The target was the flagellar secretion chaperone FliS from Eubacteriales, or possibly one domain of it: MLENPYQQYKQISIMTASPGELTLMLYDGCLKQIGLANKFIDSHEKKNIALQKAQAILTELMSTLDMDYEISYNLFHMYEFIFRLLVHANIKNSKEDLDHASALLSDLRQAWAETVNKHRRGLHNDE

The starting binder was a nanobody, numbered here sequentially rather than by an antibody scheme: QVQLVESGGGLVQAGGSLRLSCAASGYTSGIFLMGWFRQAPGKEREGVAAMFAISGLTLYADSVKGRFTISRDKGKNTVYLQMDSLKPEDTATYYCAALLDLSTSSADYQWGQGTQVTVSS

Structure prediction before any mutation:
């Protein structure tokens, strides 16, 4: 019979997502809200709602950190800096601050995605 | 250290609606994510909907998106699953679940006992 004639859509269970995949979902949620804030920069209400949600997601990311590890201090400082960029962007209607926050968070997301891909492929090499 | 109590299951005709409730008690300050799994006879348990505790960010399985809605009480540890436009393939035991944190290598899910949802054609 055919050797894989059907590209099957796999139902990925939300609750079977790995810890790394749940973290990626938080990054994606935050990036989405920053993007909405950028789109609605001229609507104080819509911009503020999006940024409040983005800030709440950053607070959630901070809560995931185990401060017994040195890397967690670096991540905490980065999340806190991004949080402050969003606060200042909201006050100043600054697209530049939103773009900066988005770029930093995207870099963090990329690093997490590479780590998740290594585990998914069975390459558990923490160099 | 968290106890989960589900309610609201039952028998319903296709196209109908049900609302499931899950109340969390005990050590609820540590809940990171709360939501619903389901398991149909002969199938593996699958996630249906979940909500992150701090942000309120929601996640849905593609098969229920647009038909099911997860919500919660104001700042409380009760979550609801509103299930609309029910289909026979939604027939399953529905379990409430809570994940206490992401810091461990293994899941620290707390599970309810489950509630049966049967959708007749």
């Amino acid at each position: 019979m055919l050797e894989n004639p059907y590209q099957q859509y796999k139902q990925i269970s939300i609750m079977t997502a790995s810890p790394g995949e749940l973290t990626l979902m938080l990054y994606d949620g935050c990036l989405k809200q920053i993007g909405l804030a950028n789109k609605f920069i001229d609507s104080h209400e819509k911009k503020n709602i999006a940024l409040q949600k983005a800030q709440a997601i950053l607070t959630e990311l901070m809560s995931t950190l185990d401060m017994d590890y040195e890397i967690s201090y670096n991540l905490f400082h980065m999340y806190e800096f991004i949080f402050r960029l969003l606060v200042h962007a909201n006050i100043k209607n600054s697209k530049e601050d939103l773009d900066h926050a988005s770029a930093l968070l995207s870099d963090l997301r990329q690093a997490w995605a590479e780590t998740v891909n290594k585990h998914r492929r069975g390459l558990h090499n923490d160099e | 250290q968290v106890q989960l109590v589900e309610s609201g299951g039952g028998l319903v005709q296709a196209g109908g609606s049900l609302r499931l409730s899950c109340a969390a008690s005990g050590y609820t300050s540590g809940i990171f994510l709360m939501g619903w799994f389901r398991q149909a006879p002969g199938k593996e348990r699958e996630g249906v909907a979940a909500m992150f505790a701090i942000s309120g960010l929601t996640l849905y399985a593609d098969s229920v998106k647009g038909r099911f809605t997860i919500s919660r009480d104001k700042g409380k540890n009760t979550v609801y699953l509103q299930m609309d436009s029910l289909k026979p393939e939604d027939t399953a035991t529905y379990y409430c679940a809570a994940l206490l944190d992401l810091s461990t290598s293994s899941a620290d899910y707390q599970w309810g006992q489950g509630t049966q949802v049967t959708v007749s054609s």

The site on FliS was largely helical. One stretch supplied Ile14, Pro19, Leu22, Met25 and Leu26, and another supplied Ala56, Ile57, Thr59, Glu60, Ser63 and Thr64, with loop residues 16 to 18, Leu65 and Asp66 alongside. The nanobody faced it with its three binding loops, CDR1 to CDR3, and part of its framework. All structures and effects on binding described here were computed, not measured in a laboratory.

Each step was made on the current lead, initially the starting nanobody, and compared with it. The first was L57F, which was predicted to leave binding about the same. Leu57, in CDR2, lay against the target's Leu26 and Gly29. Phenylalanine kept those contacts and also reached the target's Ile57. The position evidently had room for a ring, but the added contact brought no clear benefit, and leucine was retained.

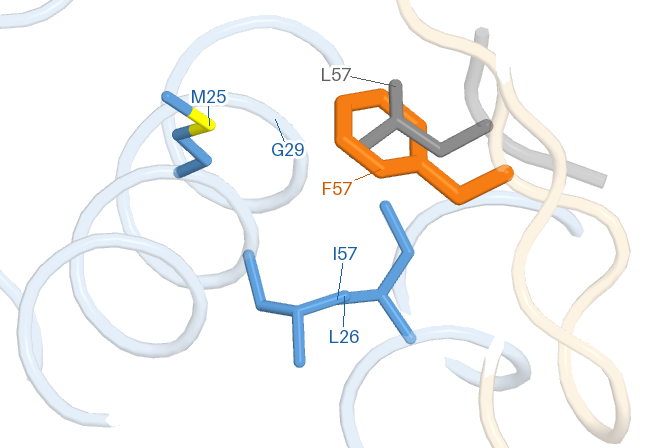
Close-up of L57F, with the old side chain in gray, the new one in orange and target residues Met25, Leu26, Gly29 and Ile57 in blue. Throughout, dashed lines are the polar contacts of just the one model drawn; only those that persist from model to model count as bonds in the text.

In the model, S55V/Y109W made the binder far less sticky toward FliS, and no reliable pose emerged. Ser55, in CDR2, had nestled against the target's Ala56, Ile57 and Glu60, hydrogen-bonding to Glu60 through both backbone and side chain. Tyr109, in CDR3, had only grazed the target's Met15. Valine has no hydroxyl, making it the likelier cause, although this step could not separate the two replacements. The pair was dropped.

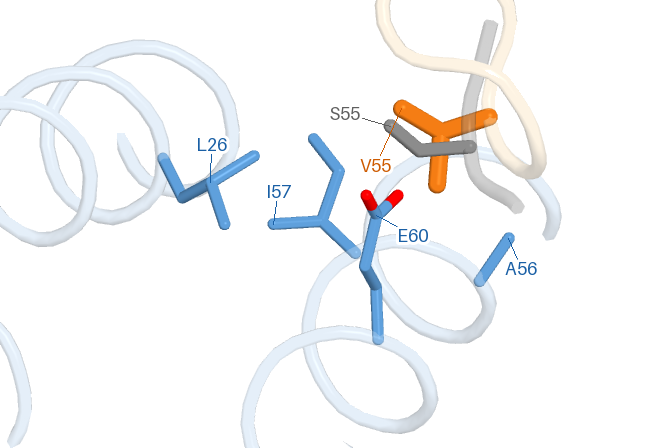
Close-up of S55V with target residues Leu26, Ala56, Ile57 and Glu60.

Y109W alone was predicted to be roughly affinity-neutral. The tryptophan brushed the target's Ile14 and Met15, and the binder's Ala50 came to rest against Ile14. It was not kept, but its harmlessness pointed to S55V as the source of the preceding loss.

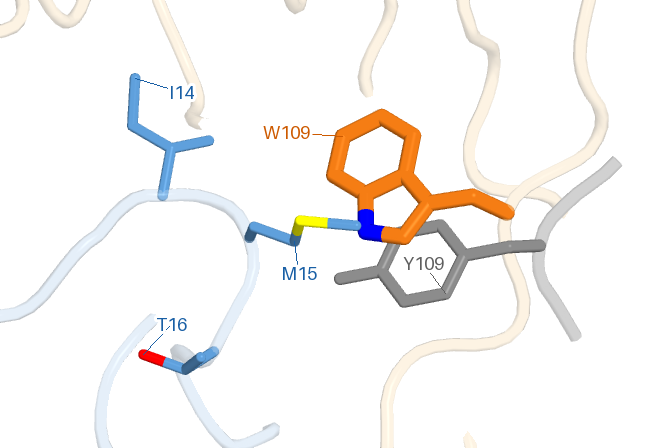
Close-up of Y109W with target residues Ile14, Met15 and Thr16.

With F52K in place, binding was expected to be severely compromised. Phe52, in CDR2, spanned the two helical stretches, contacting the target's Leu22, Leu26 and Glu60. Lysine might seem a good partner for the glutamate, but the complex could no longer be modelled with confidence. A flexible, charged chain was presumably a poor substitute for a flat ring against the leucines, and the current lead stood.

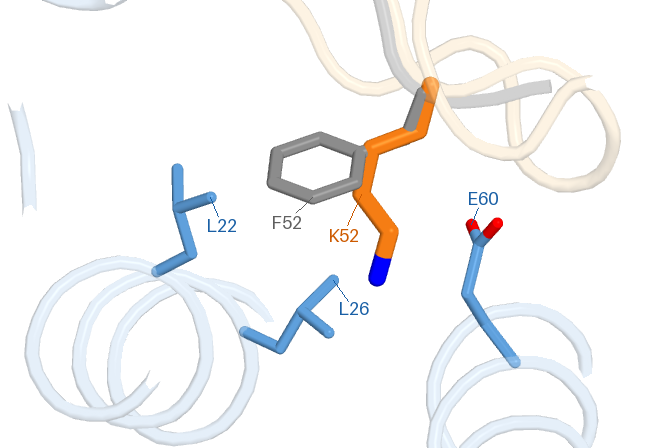
Close-up of F52K, laid onto the earlier design's pose, with target residues Leu22, Leu26 and Glu60.

F32I/L102S rendered the binder much less sticky in the prediction, with no dependable placement, and was discarded. Phe32, in CDR1, had rested on the target's Glu60 and Thr64, while Leu102, in CDR3, had covered the target's Pro19 and Leu22. Both replacements reduced the nonpolar surface on offer, but neither could be blamed individually.

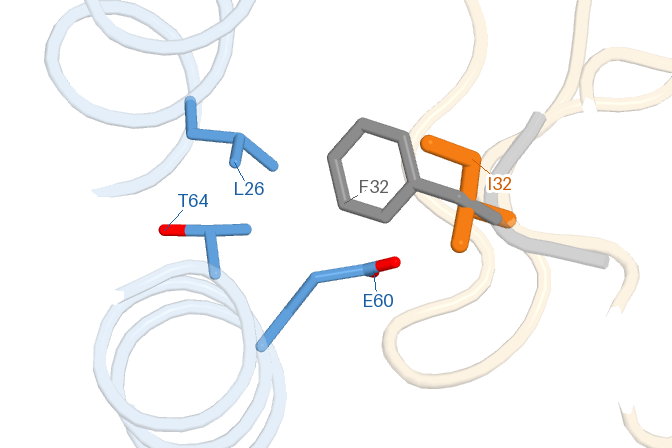
Close-up of F32I with target residues Leu26, Glu60 and Thr64.

The computed verdict on F32D was approximately affinity-neutral. Aspartate gave up the ring's packing and put a negative charge near the target's Glu60, so the contacts did not explain this tolerance. The ring was apparently dispensable at this stage, suggesting that the preceding loss came from L102S, the branched shape of isoleucine, or both. Phe32 remained in the current lead.

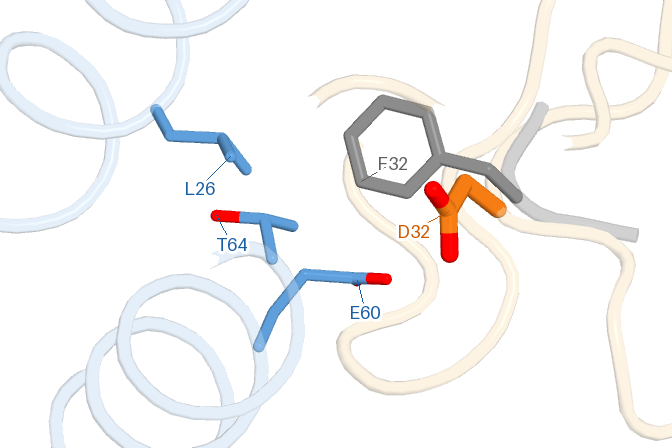
Close-up of F32D with target residues Leu26, Glu60 and Thr64.

With F52L/L59K, predicted binding was much weaker. The pair removed the binder's ring from the target's Leu22 and Leu26 and put a charge in place of the binder's Leu59, which had lain against the target's Ile14 and Met25. Either could have spoiled the hydrophobic fit. No convincing pose was found, and neither replacement was kept.

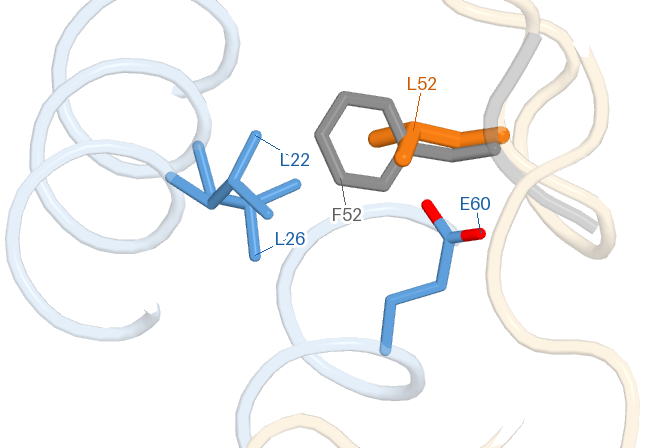
Close-up of F52L with target residues Leu22, Leu26 and Glu60.

S55T left the modelled binder far less sticky, without a trustworthy pose. Threonine preserves the hydroxyl with which the binder's Ser55 bonded to the target's Glu60, but like valine it branches close to the backbone. The simplest reading of both results was that the space beside the target's Ala56 and Ile57 could not accept a branch. Serine stayed.

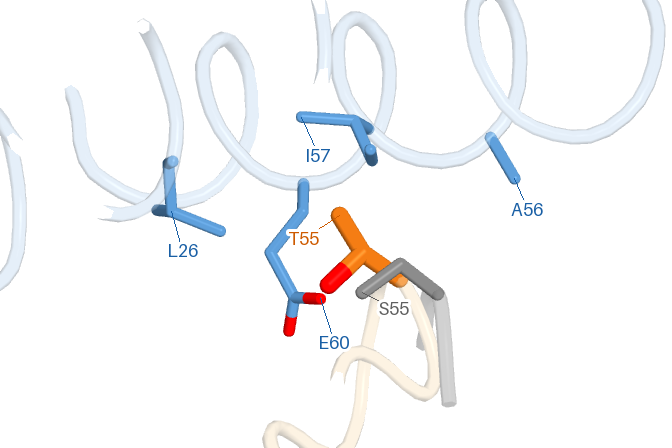
Close-up of S55T, laid onto the earlier design's pose, with target residues Leu26, Ala56, Ile57 and Glu60.

F52I was classed by the prediction as strongly affinity-reducing and was set aside. Isoleucine is hydrophobic and uncharged, yet it too left the binding pose uncertain. Covering the target's Leu22, Leu26 and Glu60 therefore seemed to require the size and shape of phenylalanine as well as its nonpolar character.

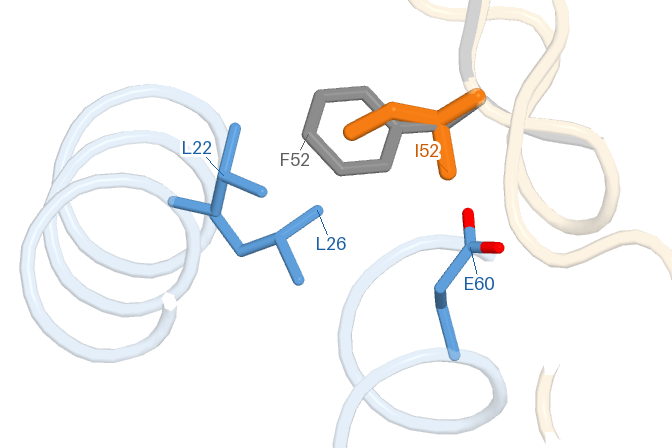
Close-up of F52I, laid onto the earlier design's pose, with target residues Leu22, Leu26 and Glu60.

When L33G was made, binding was predicted to suffer badly. Leu33, in CDR1, made only glancing contact with the target's Leu22, too little to explain why the model could no longer settle on a pose. Glycine may have loosened the loop or removed support for neighboring binder side chains. The current lead was unchanged.

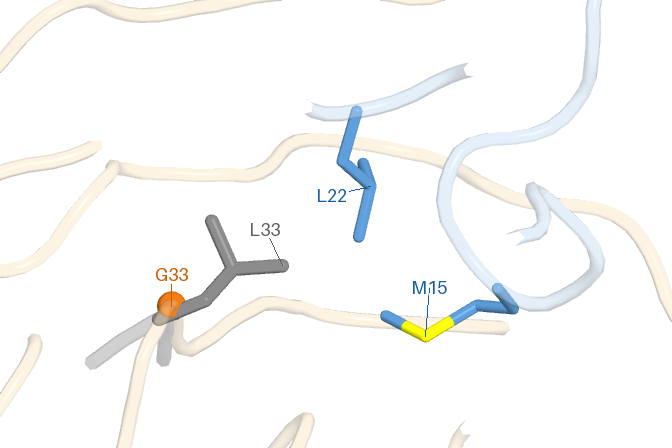
Close-up of L33G with target residues Met15 and Leu22.

In the model, D101Y made the binder stickier. Asp101, in CDR3, had no persistent contact with FliS, whereas tyrosine hydrogen-bonded to the target's Glu60 and lay across Ser63 and Thr64. A ring tipped with a hydroxyl plausibly suited this polar, acidic surface better than a short carboxylate did. The binder's Phe32 also gained the target's Leu22 and Leu26, while its Leu102 left Pro19 for Asp66. This variant became the current lead.

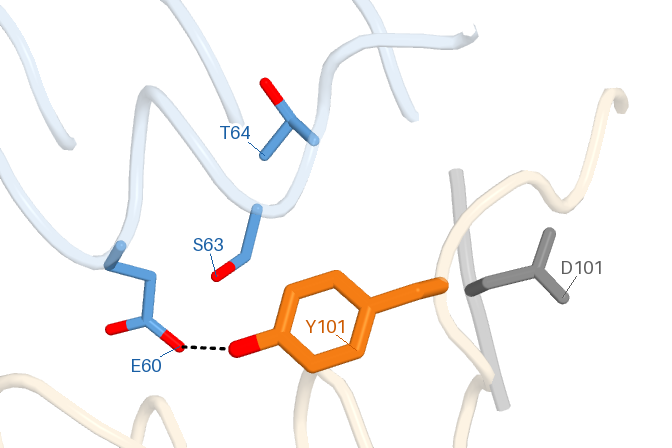
Close-up of D101Y with target residues Glu60, Ser63 and Thr64.

The prediction marked I54V as sharply affinity-reducing. Ile54, in CDR2, had pressed against the target's Thr59 and Glu60, with its backbone hydrogen-bonded to Glu60. Valine is only one carbon smaller, yet it gave no credible pose. The longer side chain may have been needed to seat the loop against the helix, and it was retained.

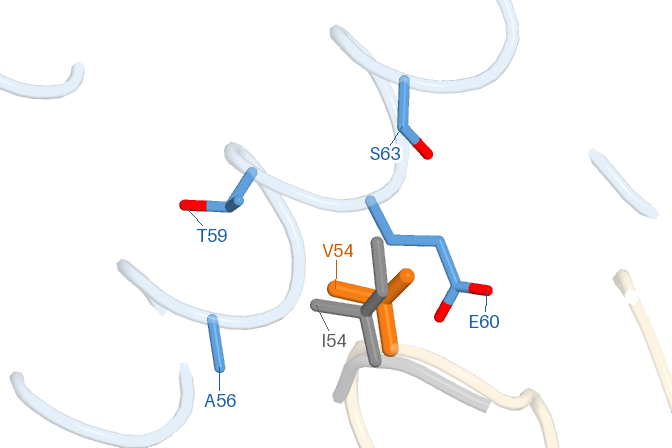
Close-up of I54V with target residues Ala56, Thr59, Glu60 and Ser63.

L102R/A107K, both in CDR3, was predicted to improve binding. Arg102 kept the leucine's contact with the target's Asp66 and added a hydrogen bond to the backbone of the target's Thr64. Position 107 made no lasting contact as either alanine or lysine. Arginine offered the more visible explanation, but added positive charge from either replacement might have helped near this acidic patch, and neither was tried alone. Both entered the current lead.

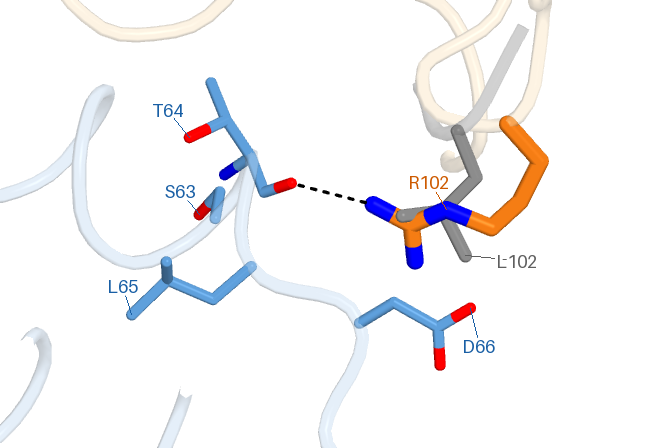
Close-up of L102R with target residues Ser63, Thr64, Leu65 and Asp66.

A53D rendered the binder stickier in the calculation and was carried forward. This CDR2 position kept its backbone hydrogen bond to the target's Glu60 but now placed a like charge nearby, so local chemistry did not explain the gain. Farther away, the binder's framework Phe37 moved from the target's Ile14 and Met15 to Thr16, and its Tyr109 formed a hydrogen bond to the backbone of the target's Ala17. The benefit may have come from this small resettling.

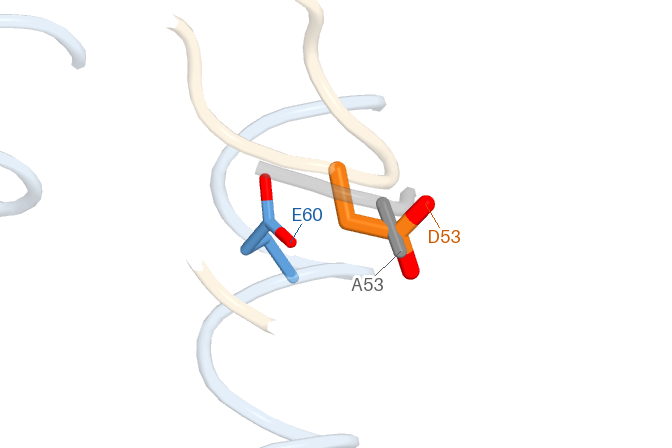
Close-up of A53D with target residue Glu60.

F52Y/L99D was predicted to be strongly affinity-reducing, and no secure pose was obtained. It added a hydroxyl to the binder's ring beside the target's Leu22 and Leu26, and a charge at CDR3 position 99, where leucine had lightly touched the target's Pro19 and Leu22. Both brought polar groups toward a nonpolar patch, so either might have been responsible. The pair was rejected.

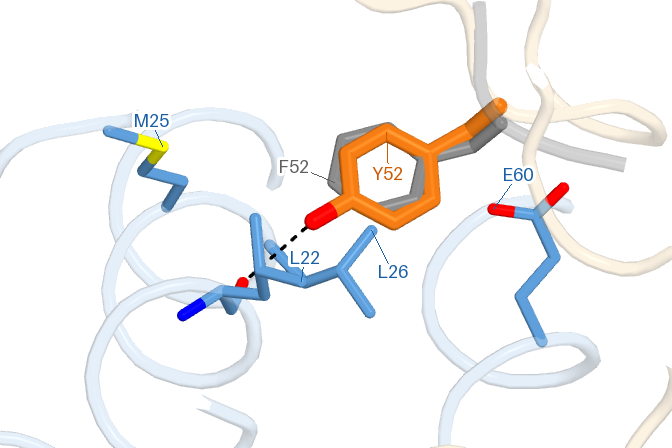
Close-up of F52Y with target residues Leu22, Met25, Leu26 and Glu60.

With F52M/T104F, binding was expected to be greatly weakened. Met52 held only the target's Leu26, losing Leu22 and Glu60. In CDR3, Thr104 had merely skimmed the target's Pro19, whereas Phe104 lay against Pro19, Leu22 and Thr64. The nanobody shifted, and its Phe32 and Leu33 lost hold of Leu22. The new ring may have displaced them, or the missing ring may have unseated the binder. The current lead stood.

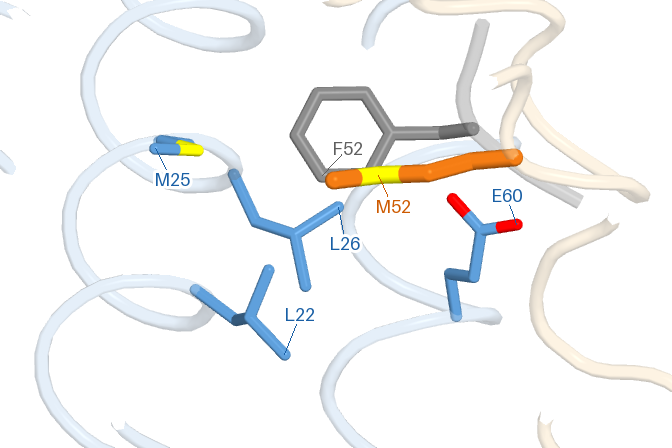
Close-up of F52M with target residues Leu22, Met25, Leu26 and Glu60.

In the model, D53T made the binder less sticky. Threonine removed the like-charge pairing with the target's Glu60 but also lost the backbone hydrogen bond that alanine and aspartate had both made. The binder's Tyr109 released the target's Ala17, and its Phe37 returned from Thr16 to Met15. Branching may have disturbed the CDR2 backbone, at a cost greater than any electrostatic relief. Asp53 was retained.

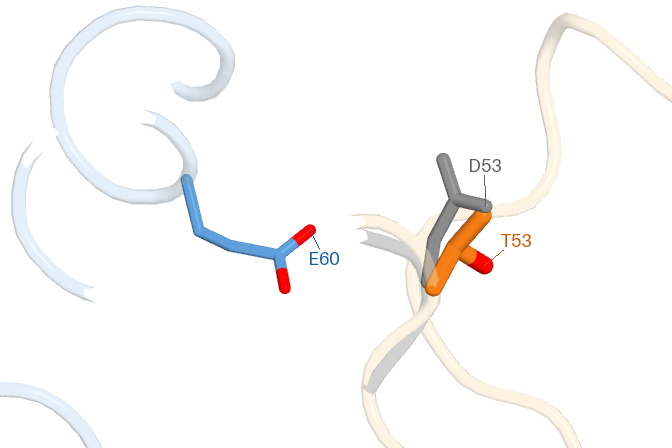
Close-up of D53T with target residue Glu60.

The computed assessment of S105Q/Y109Q was strongly affinity-reducing. In CDR3, Gln105 lost the serine's faint contact with the target's Pro19, and Gln109 lay against the target's Met15 instead of bonding to the Ala17 backbone. The pose moved, separating the binder's Phe32 from the target's Leu26 and its Arg102 from Asp66. Loss of the tyrosine's hydrogen bond was a plausible cause, though it was not isolated, and the pair was dropped.

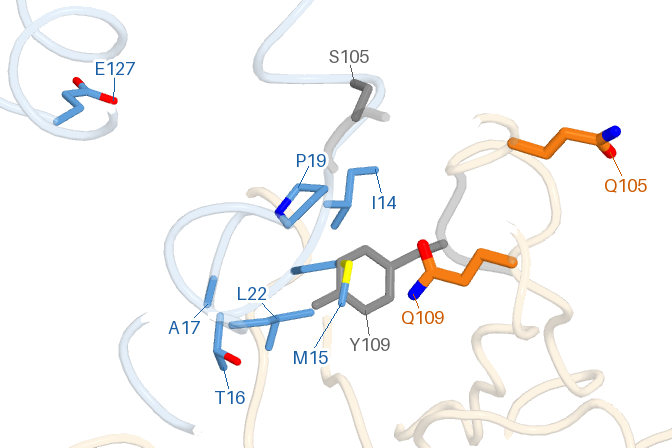
Close-up of S105Q/Y109Q with target residues Ile14, Met15, Thr16, Ala17, Pro19, Leu22 and Glu127.

The best design overall carried A53D/D101Y/L102R/A107K. It was predicted to bind far better than the starting nanobody, with a confidently modelled interface in which its Arg102 now bonded to the backbone of the target's Ser63 and Leu65.

Its sequence was: QVQLVESGGGLVQAGGSLRLSCAASGYTSGIFLMGWFRQAPGKEREGVAAMFDISGLTLYADSVKGRFTISRDKGKNTVYLQMDSLKPEDTATYYCAALLYRSTSSKDYQWGQGTQVTVSS

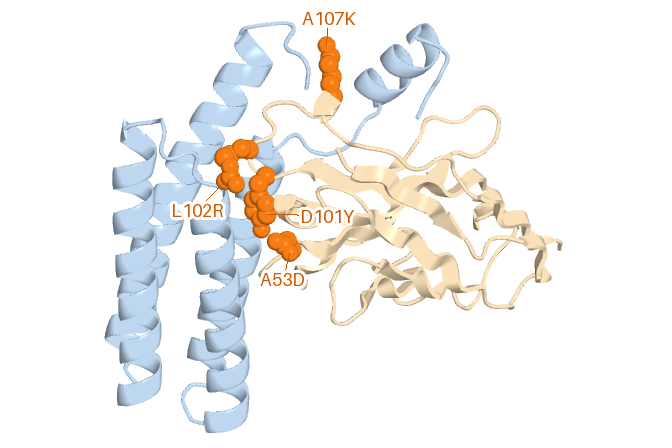
The whole final complex, with the target in pale blue, the binder in pale orange and the side chains that differ from the start as orange spheres.

The predictions favored a binder that covered the target's Leu22 and Leu26 with nonpolar side chains and surrounded its Glu60 with hydrogen bonds. CDR2 did much of this, with phenylalanine at 52, isoleucine at 54 and a small, unbranched serine at 55. At binder position 53, aspartate did best and threonine was disfavored. Leu33 appeared to provide support, while Phe32 joined the leucine patch in the later designs, although aspartate had been tolerated there earlier.

In CDR3, the predictions favored tyrosine at 101, reaching the target's Glu60, Ser63 and Thr64, and arginine at 102 near the target's Asp66, tested only together with Lys107. The binder's Tyr109 added a bond to the target's Ala17. Larger aromatics at binder positions 57 and 109 brought no clear gain. The changes to avoid were replacing Phe52, branching at 55, shortening Ile54 and stripping the side chain from Leu33, and every variant that brought a charge toward the nonpolar patch around the target's Leu22 and Met25 was also predicted to bind much more weakly.